# Designing a helical minibinder against a Bacteroidota N-acetyltransferase

The target is an N-acetyltransferase from Bacteroidota.

Target sequence: MVRLRALEKTDLDFLYQLENDQSLWEVSETQAPFSHETLRSYLENAHLDIYEARQLRFVITYKDKAVGCIDLYDYNPKNNRASIGIALMDSFRGKGIAHSALQQLCNYAFSYLNIHQLIAYIPQDNLPSQKLFKNIGFLCIATLKDWLFFEGKYKNVLMYQYLKT

Starting binder: AREKIEEGLEILAKMREMPPDDPGLEELREEFKEKMEEAREEAGGDVELRWEAQDLDAEMLQVMFEQEERLEEMEEAAQ

The two are predicted to dock like this:
Amino acid sequence: MVRLRALEKTDLDFLYQLENDQSLWEVSETQAPFSHETLRSYLENAHLDIYEARQLRFVITYKDKAVGCIDLYDYNPKNNRASIGIALMDSFRGKGIAHSALQQLCNYAFSYLNIHQLIAYIPQDNLPSQKLFKNIGFLCIATLKDWLFFEGKYKNVLMYQYLKT
Amino acid sequence: AREKIEEGLEILAKMREMPPDDPGLEELREEFKEKMEEAREEAGGDVELRWEAQDLDAEMLQVMFEQEERLEEMEEAAQ
Repeated sequence: MVRLRALEKTDLDFLYQLENDQSLWEVSETQAPFSHETLRSYLENAHLDIYEARQLRFVITYKDKAVGCIDLYDYNPKNNRASIGIALMDSFRGKGIAHSALQQLCNYAFSYLNIHQLIAYIPQDNLPSQKLFKNIGFLCIATLKDWLFFEGKYKNVLMYQYLKT
Repeated sequence: AREKIEEGLEILAKMREMPPDDPGLEELREEFKEKMEEAREEAGGDVELRWEAQDLDAEMLQVMFEQEERLEEMEEAAQ
């Protein structure tokens, strides 16, 4: 069963493992390993709500094990929009976990937070993520040229939008 | 702040017992939002109470997901 839960102070080692997984660095702003002290400081501020922090992170659990995170970020309350992102540990990909987590968070965002639209930024060469977000209900609305600089090369990013109906 | 958090817990418990298509659920979600906003304002800089409020917001997400699952089960049973 896939569930979302709040961050806990005991998630430090889990977050260290997830944030320093090099397979995720291409799709994030991560360019070097995070220290435990940096992540500990992040956890000390995780009690701030989405209106204060302009972001909200949940831990994804599968069979009671922390396997990833899913986020709302760049929350703009005046315009009722936010960006959404998801990261799973490599060994837990391909099991429908990301699809379930996205369904849950999108419903929460639209129905409880009254967010009107969600935006996802997906590298153009990340076809699995493109299919995942399309299957949830996102539509590609733009190509952002040379949006990422990674390993000496510029890469395009697709901007995906999900409007509340 | 402690009182508002307890009221939020009561709202969550009530919502779990209600039919998932009950129109009163939307009103309870709004009441829950108000209680959590009041709890955070009353807590001020009390970090522990703010963590408790954050935990309840995560529980609301779970309640909403459970309600969606129950609605789908009801629709499948009616087929």

All structures and binding effects described here are computed predictions, and none is an experimental measurement.

## The binder's third helix

The first mutant, W51L with E69W, is expected to weaken binding. Binder Trp51 rests against the target's Leu7, Lys9, Ala46 and His47, while Glu69 has no lasting contact. The mutant cannot be placed reliably on the target. Leucine may cover this patch less well than an aromatic ring, though either mutation could be responsible. The starting design remains the reference, meaning the best design so far.

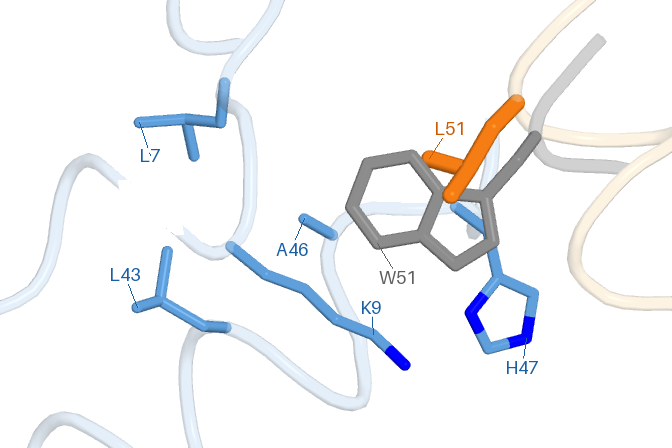
W51L beside target Leu7, Lys9, Ala46 and His47, with the old side chain gray, the new one orange and target residues blue. These views use one predicted model apiece and draw its polar contacts as dashes; a bond that most other predictions lack is treated as absent in the text.

Relative to the reference, D55N makes the predicted interaction neither stronger nor weaker. Aspartate and asparagine both merely graze target Ala6, so the charge seems to matter little. Small contact shifts elsewhere bring no net benefit, and Asp55 stays.

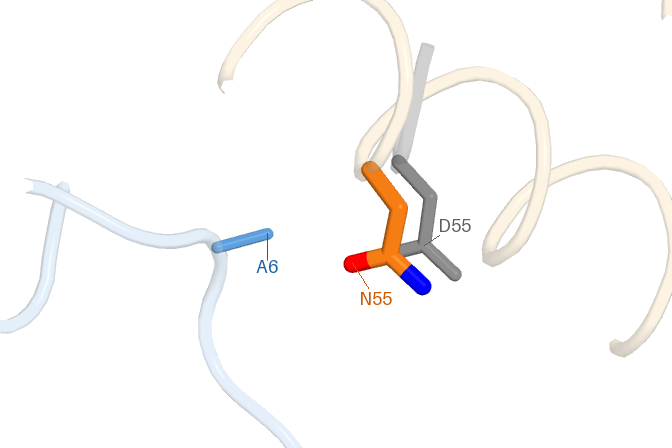
D55N beside target Ala6.

The L61G mutant is classed as reducing predicted affinity. Binder Leu61 nestles among the target's Leu4, Phe58 and Tyr108, and with glycine no dependable binding arrangement emerges. Removing the side chain probably empties a hydrophobic pocket, and glycine also tends to destabilize helices.

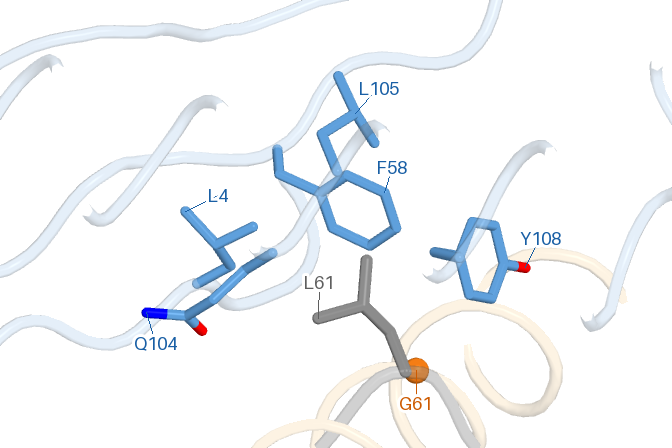
L61G among target Leu4, Phe58 and Tyr108.

The Q54N change seems to help predicted binding. Both amides hydrogen-bond to the backbone of target Ala46, and elsewhere binder Met64 loses contact with target Asn107, so the contacts do not explain the gain. The shorter side chain may sacrifice less freedom in making the same bond. This mutant becomes the reference.

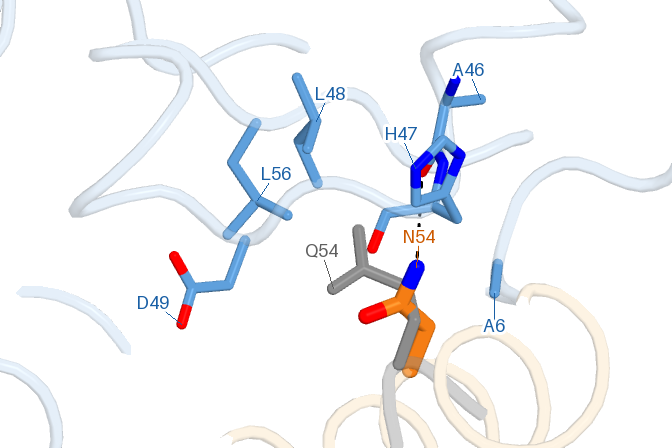
Q54N near target Ala46, His47 and Leu48.

In simulations of the complex, the mutant with R50Y, F65L and E68L binds far less favorably than the reference. Binder Arg50 lies against target His47 and forms a salt bridge with target Glu52. Binder Phe65 leans on target Gln104, and binder Glu68 brushes target Asn107. The mutant's placement is uncertain, and with changes at widely separated sites we cannot single out a cause.

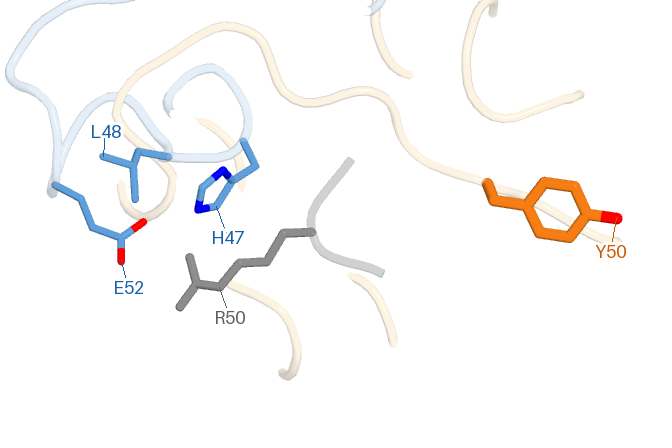
R50Y, overlaid on the earlier design's pose, near target His47, Leu48 and Glu52.

Together, A58Y, M60F, L61M and M64I are expected to weaken binding greatly. In the reference, Ala58 and Leu61 both meet target Phe58, while the binder's Met60 and Met64 lie against target Tyr112. The replacements are largely hydrophobic too, yet no convincing complex forms. Shape probably matters here, with tyrosine perhaps too large for an alanine's space.

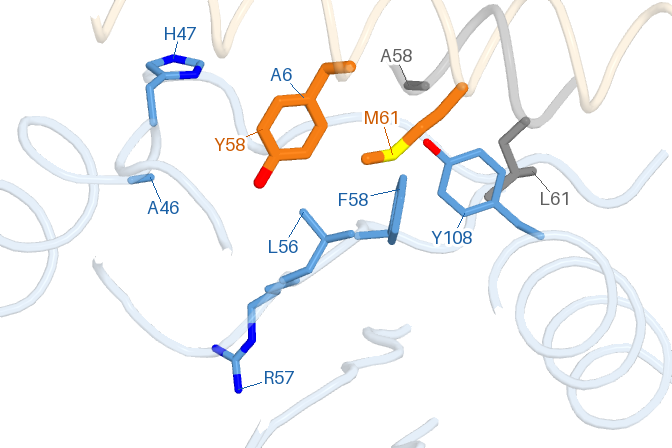
A58Y and L61M with target Ala6, Phe58 and Tyr108.

Compared with the reference, Q62I makes the predicted interaction weaker. Binder Gln62 rests on target Arg3 and hydrogen-bonds to target Gln104 and the backbone of target Leu4. Isoleucine only skims Leu4, and its side chain cannot hydrogen-bond, which suggests that this site prefers a polar group.

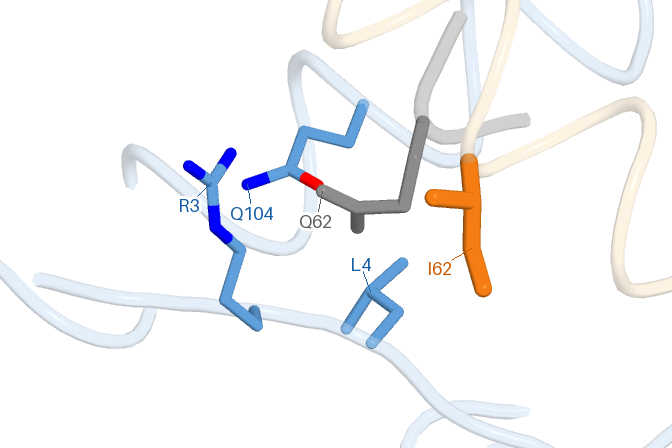
Q62I beside target Arg3, Leu4 and Gln104.

## The second and third helices together

The mutant pairing R29Q with L61N is classed as sharply reducing predicted affinity, and it finds no settled position on the target. Binder Arg29, on the second helix, only grazes the target's Ser111 and Tyr112. L61N is the likelier cause, since it puts a polar amide where leucine filled the hydrophobic pocket. That reading agrees with L61G.

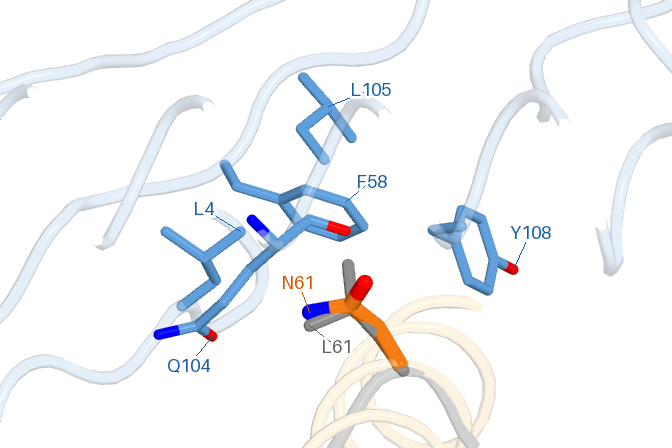
L61N among target Leu4, Phe58 and Tyr108.

The combination of E42L, R50G and W51F seems to help in the prediction. Binder position 42 makes no lasting contact before or after. Gly50 gives up the salt bridge to target Glu52 and hardly reaches target His47. Phe51 keeps an aromatic ring against the target's Lys9 and His47 and also meets Ala46. Elsewhere, binder Glu66 gains a salt bridge with target Arg3, while binder Asp55 comes close to the like-charged target Glu8. Credit cannot be divided, but the Arg50 salt bridge appears dispensable. All three mutations enter the reference.

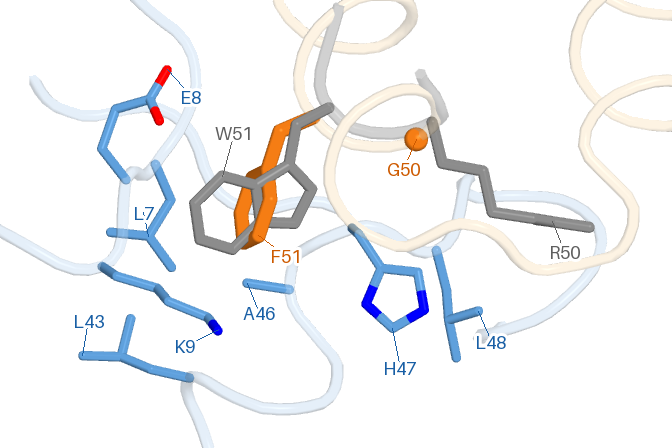
W51F and R50G near target Lys9, Ala46 and His47.

In the modelled complex, the A58V and Q62M mutant binds much less favorably than the reference. Binder Ala58 sits against the target's Arg5, Ala6 and Phe58, and binder Gln62 hydrogen-bonds to target Arg3 and the Leu4 backbone. No trustworthy arrangement survives. Branched valine may crowd the first site, and methionine removes the polar group from the second.

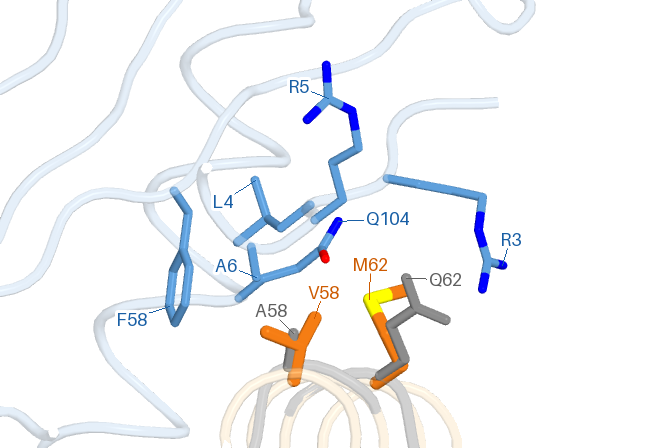
A58V and Q62M with target Arg3, Leu4, Arg5, Ala6 and Phe58.

R29A, R40M and F51R together are expected to weaken binding substantially. Binder Arg29 has little contact to lose, but methionine cannot reproduce binder Arg40's salt bridge with target Asp49. F51R also replaces the ring beside target Lys9 with a positive charge. Either change could explain why the mutant has no well-defined placement.

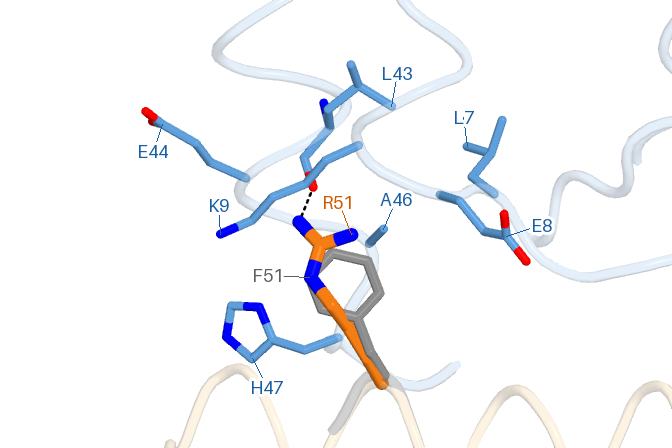
F51R near target Lys9, Ala46 and His47.

Relative to the reference, M36A, F51R, N54K and D57E make the predicted interaction far weaker. Binder Met36 has no stable contact, and binder Asp57 only brushes the target's Tyr108 and Tyr112. Binder Asn54, however, now hydrogen-bonds to the backbone of target Ala46 and His47, a fit that long, charged lysine may not match. With the Phe51 ring also gone, the complex is again poorly defined.

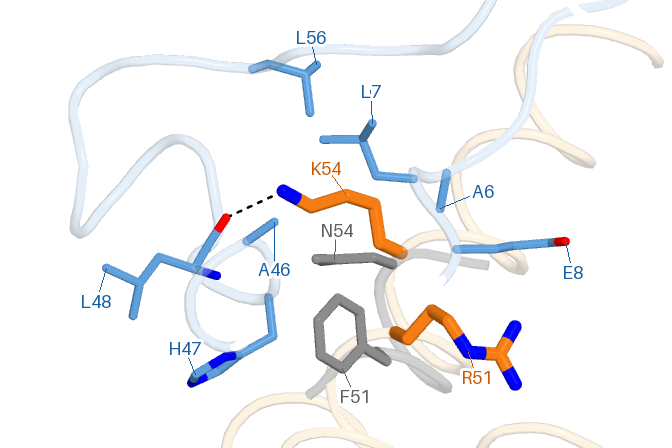
N54K and F51R near target Glu8, Ala46 and His47.

The mutant carrying F32Y, N54D, D55P and D57P is classed as strongly reducing predicted affinity, and its position is unreliable. Binder Phe32 normally contacts target Tyr112, and N54D removes the amide that can donate hydrogen bonds to the target's backbone. The prolines are particularly suspect. Lacking a backbone NH, they probably disrupt the helix that carries most of the interface.

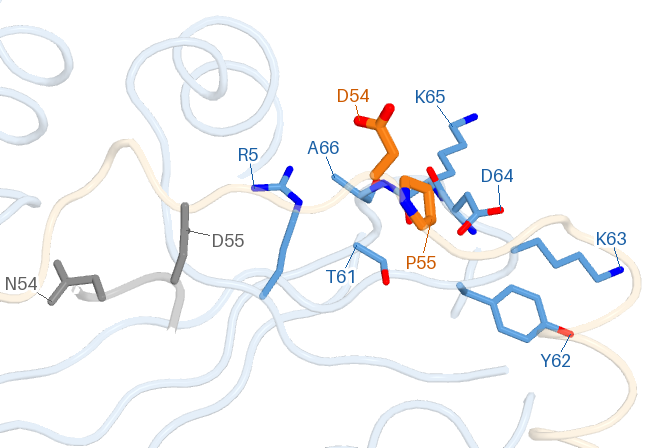
N54D and D55P, overlaid on the earlier design's pose, with target Arg5 and the stretch from Thr61 to Ala66.

The D55E change seems to do essentially nothing to predicted binding. Glutamate, like aspartate, leaves a negative charge near target Glu8, and binder Gln62 loses its hydrogen bond to target Arg3. As with D55N, the position looks tolerant, and the reference is unchanged.

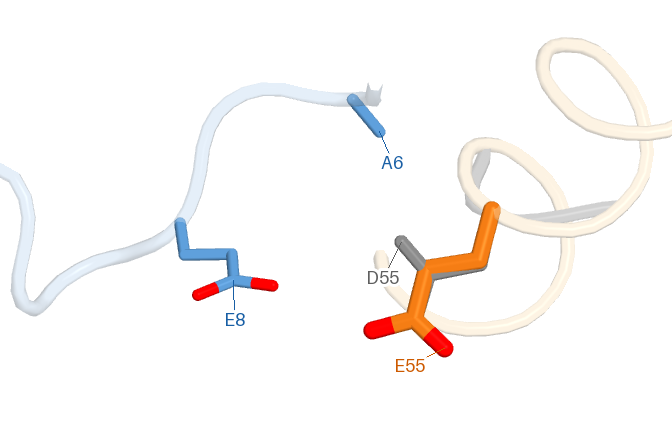
D55E beside target Ala6 and Glu8.

In simulations, the mutant with K33R, R40Y, D55N and A58T binds far less favorably than the reference. Binder Arg33 still touches target Tyr112 but lacks lysine's hydrogen bond to its backbone. Binder Tyr40 stays against target Asp49 without the salt bridge, and Thr58 keeps the target's Arg5 and Phe58 but loses Ala6. Binder Asn55 removes the like-charge pairing with target Glu8. Since D55N alone was neutral earlier, the other mutations are the likelier causes.

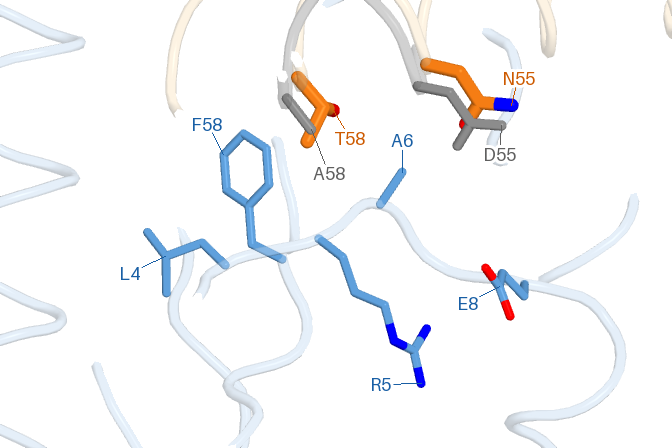
A58T and D55N near target Arg5, Ala6, Glu8 and Phe58.

## Around target Tyr112 and the edges of the interface

R29M is expected to leave binding about as it is. Methionine settles against target Tyr112, which arginine only grazed, but binder Glu66 loses its salt bridge with target Arg3. These effects may cancel, and Arg29 stays.

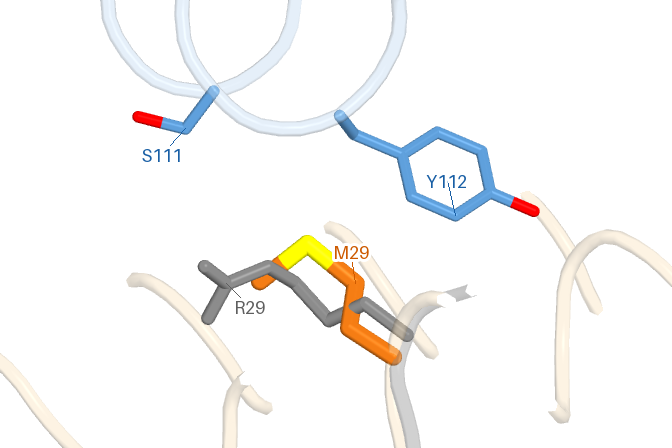
R29M beside target Ser111 and Tyr112.

Against the reference, D57E with F65T makes the predicted interaction stronger. Binder Glu57, longer than aspartate by a methylene, now lies against target Tyr112 and hydrogen-bonds to it. Binder Thr65 retains phenylalanine's contact with target Gln104 and adds a hydrogen bond. Both plausibly suit their polar partners, though neither is tested alone, and both are carried forward. D57E also appeared in a much poorer mutant, a reminder that a group's outcome says little about each member.

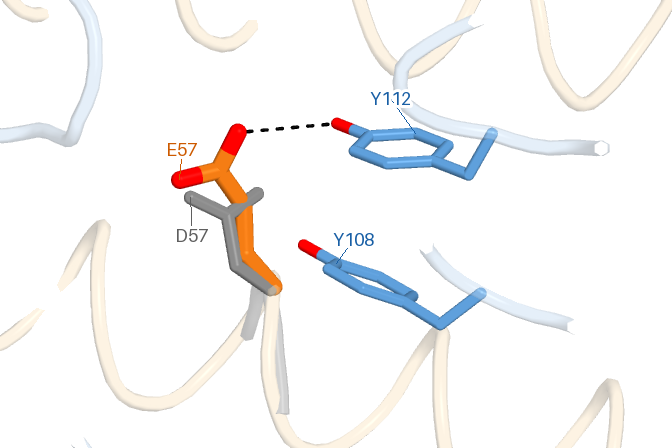
D57E beside target Tyr108 and Tyr112.

The mutant combining K33A, E37K, V47E and Q62N is classed as enhancing predicted affinity. Binder Glu47 keeps valine's contact with target His47 and adds a salt bridge to target Lys9, a plausible source of the gain. Binder Ala33 still touches target Tyr112 without the backbone hydrogen bond, and position 37 has no lasting contact either way. Binder Asn62 remains polar but gives up glutamine's hydrogen bonds, so those bonds appear not to be essential. All four mutations are kept.

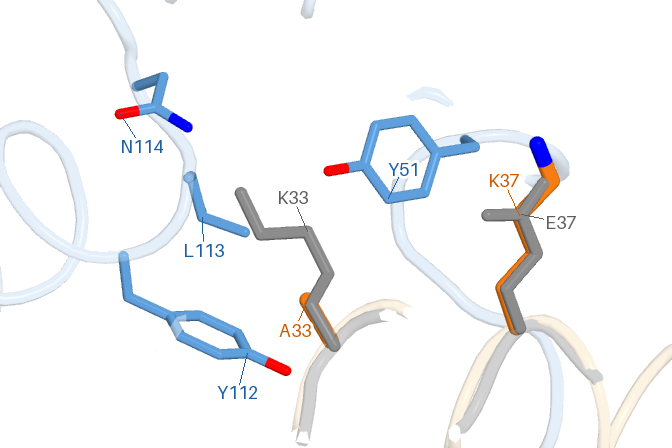
K33A and E37K with target Tyr51, Tyr112, Leu113 and Asn114.

## The whole interface

This last reference is the best design overall. It is predicted to bind far better than the start, with a confidently modelled interface.

Final binder: AREKIEEGLEILAKMREMPPDDPGLEELREEFAEKMKEARELAGGDEELGFEANDLEAEMLNVMTEQEERLEEMEEAAQ

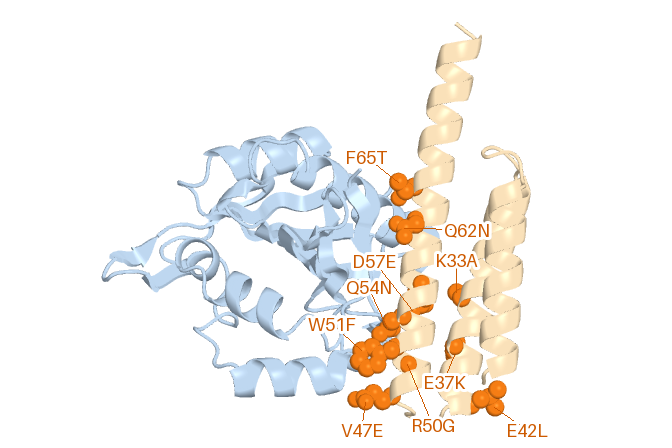
The final complex, with the target pale blue, the binder pale orange and side chains that differ from the start as orange spheres.

The predictions favor a hydrophobic center on an unbroken third helix. Binder Leu61 fills the pocket formed by the target's Leu4, Phe58, Leu105 and Tyr108, with a small Ala58 alongside. The binder's Phe32, Ala33, Met60 and Met64 gather around target Tyr112, and an aromatic ring at position 51 covers the target's Lys9, Ala46 and His47.

Around that center, they favor matched polar groups on the binder: Asn54 for the backbone of target Ala46 and His47, Glu57 for target Tyr112, and Thr65 for target Gln104. Binder Arg40 and Glu47 complement the charges of target Asp49 and Lys9, respectively. Binder positions 29 and 55 look more forgiving.

The predictions disfavor glycine at binder position 61 and isoleucine at 62. With less certainty, because these mutations come in groups, they also argue against a polar residue at 61, anything larger than alanine at 58, positive charge at 51 or 54, loss of Arg40, and prolines within the binding helix.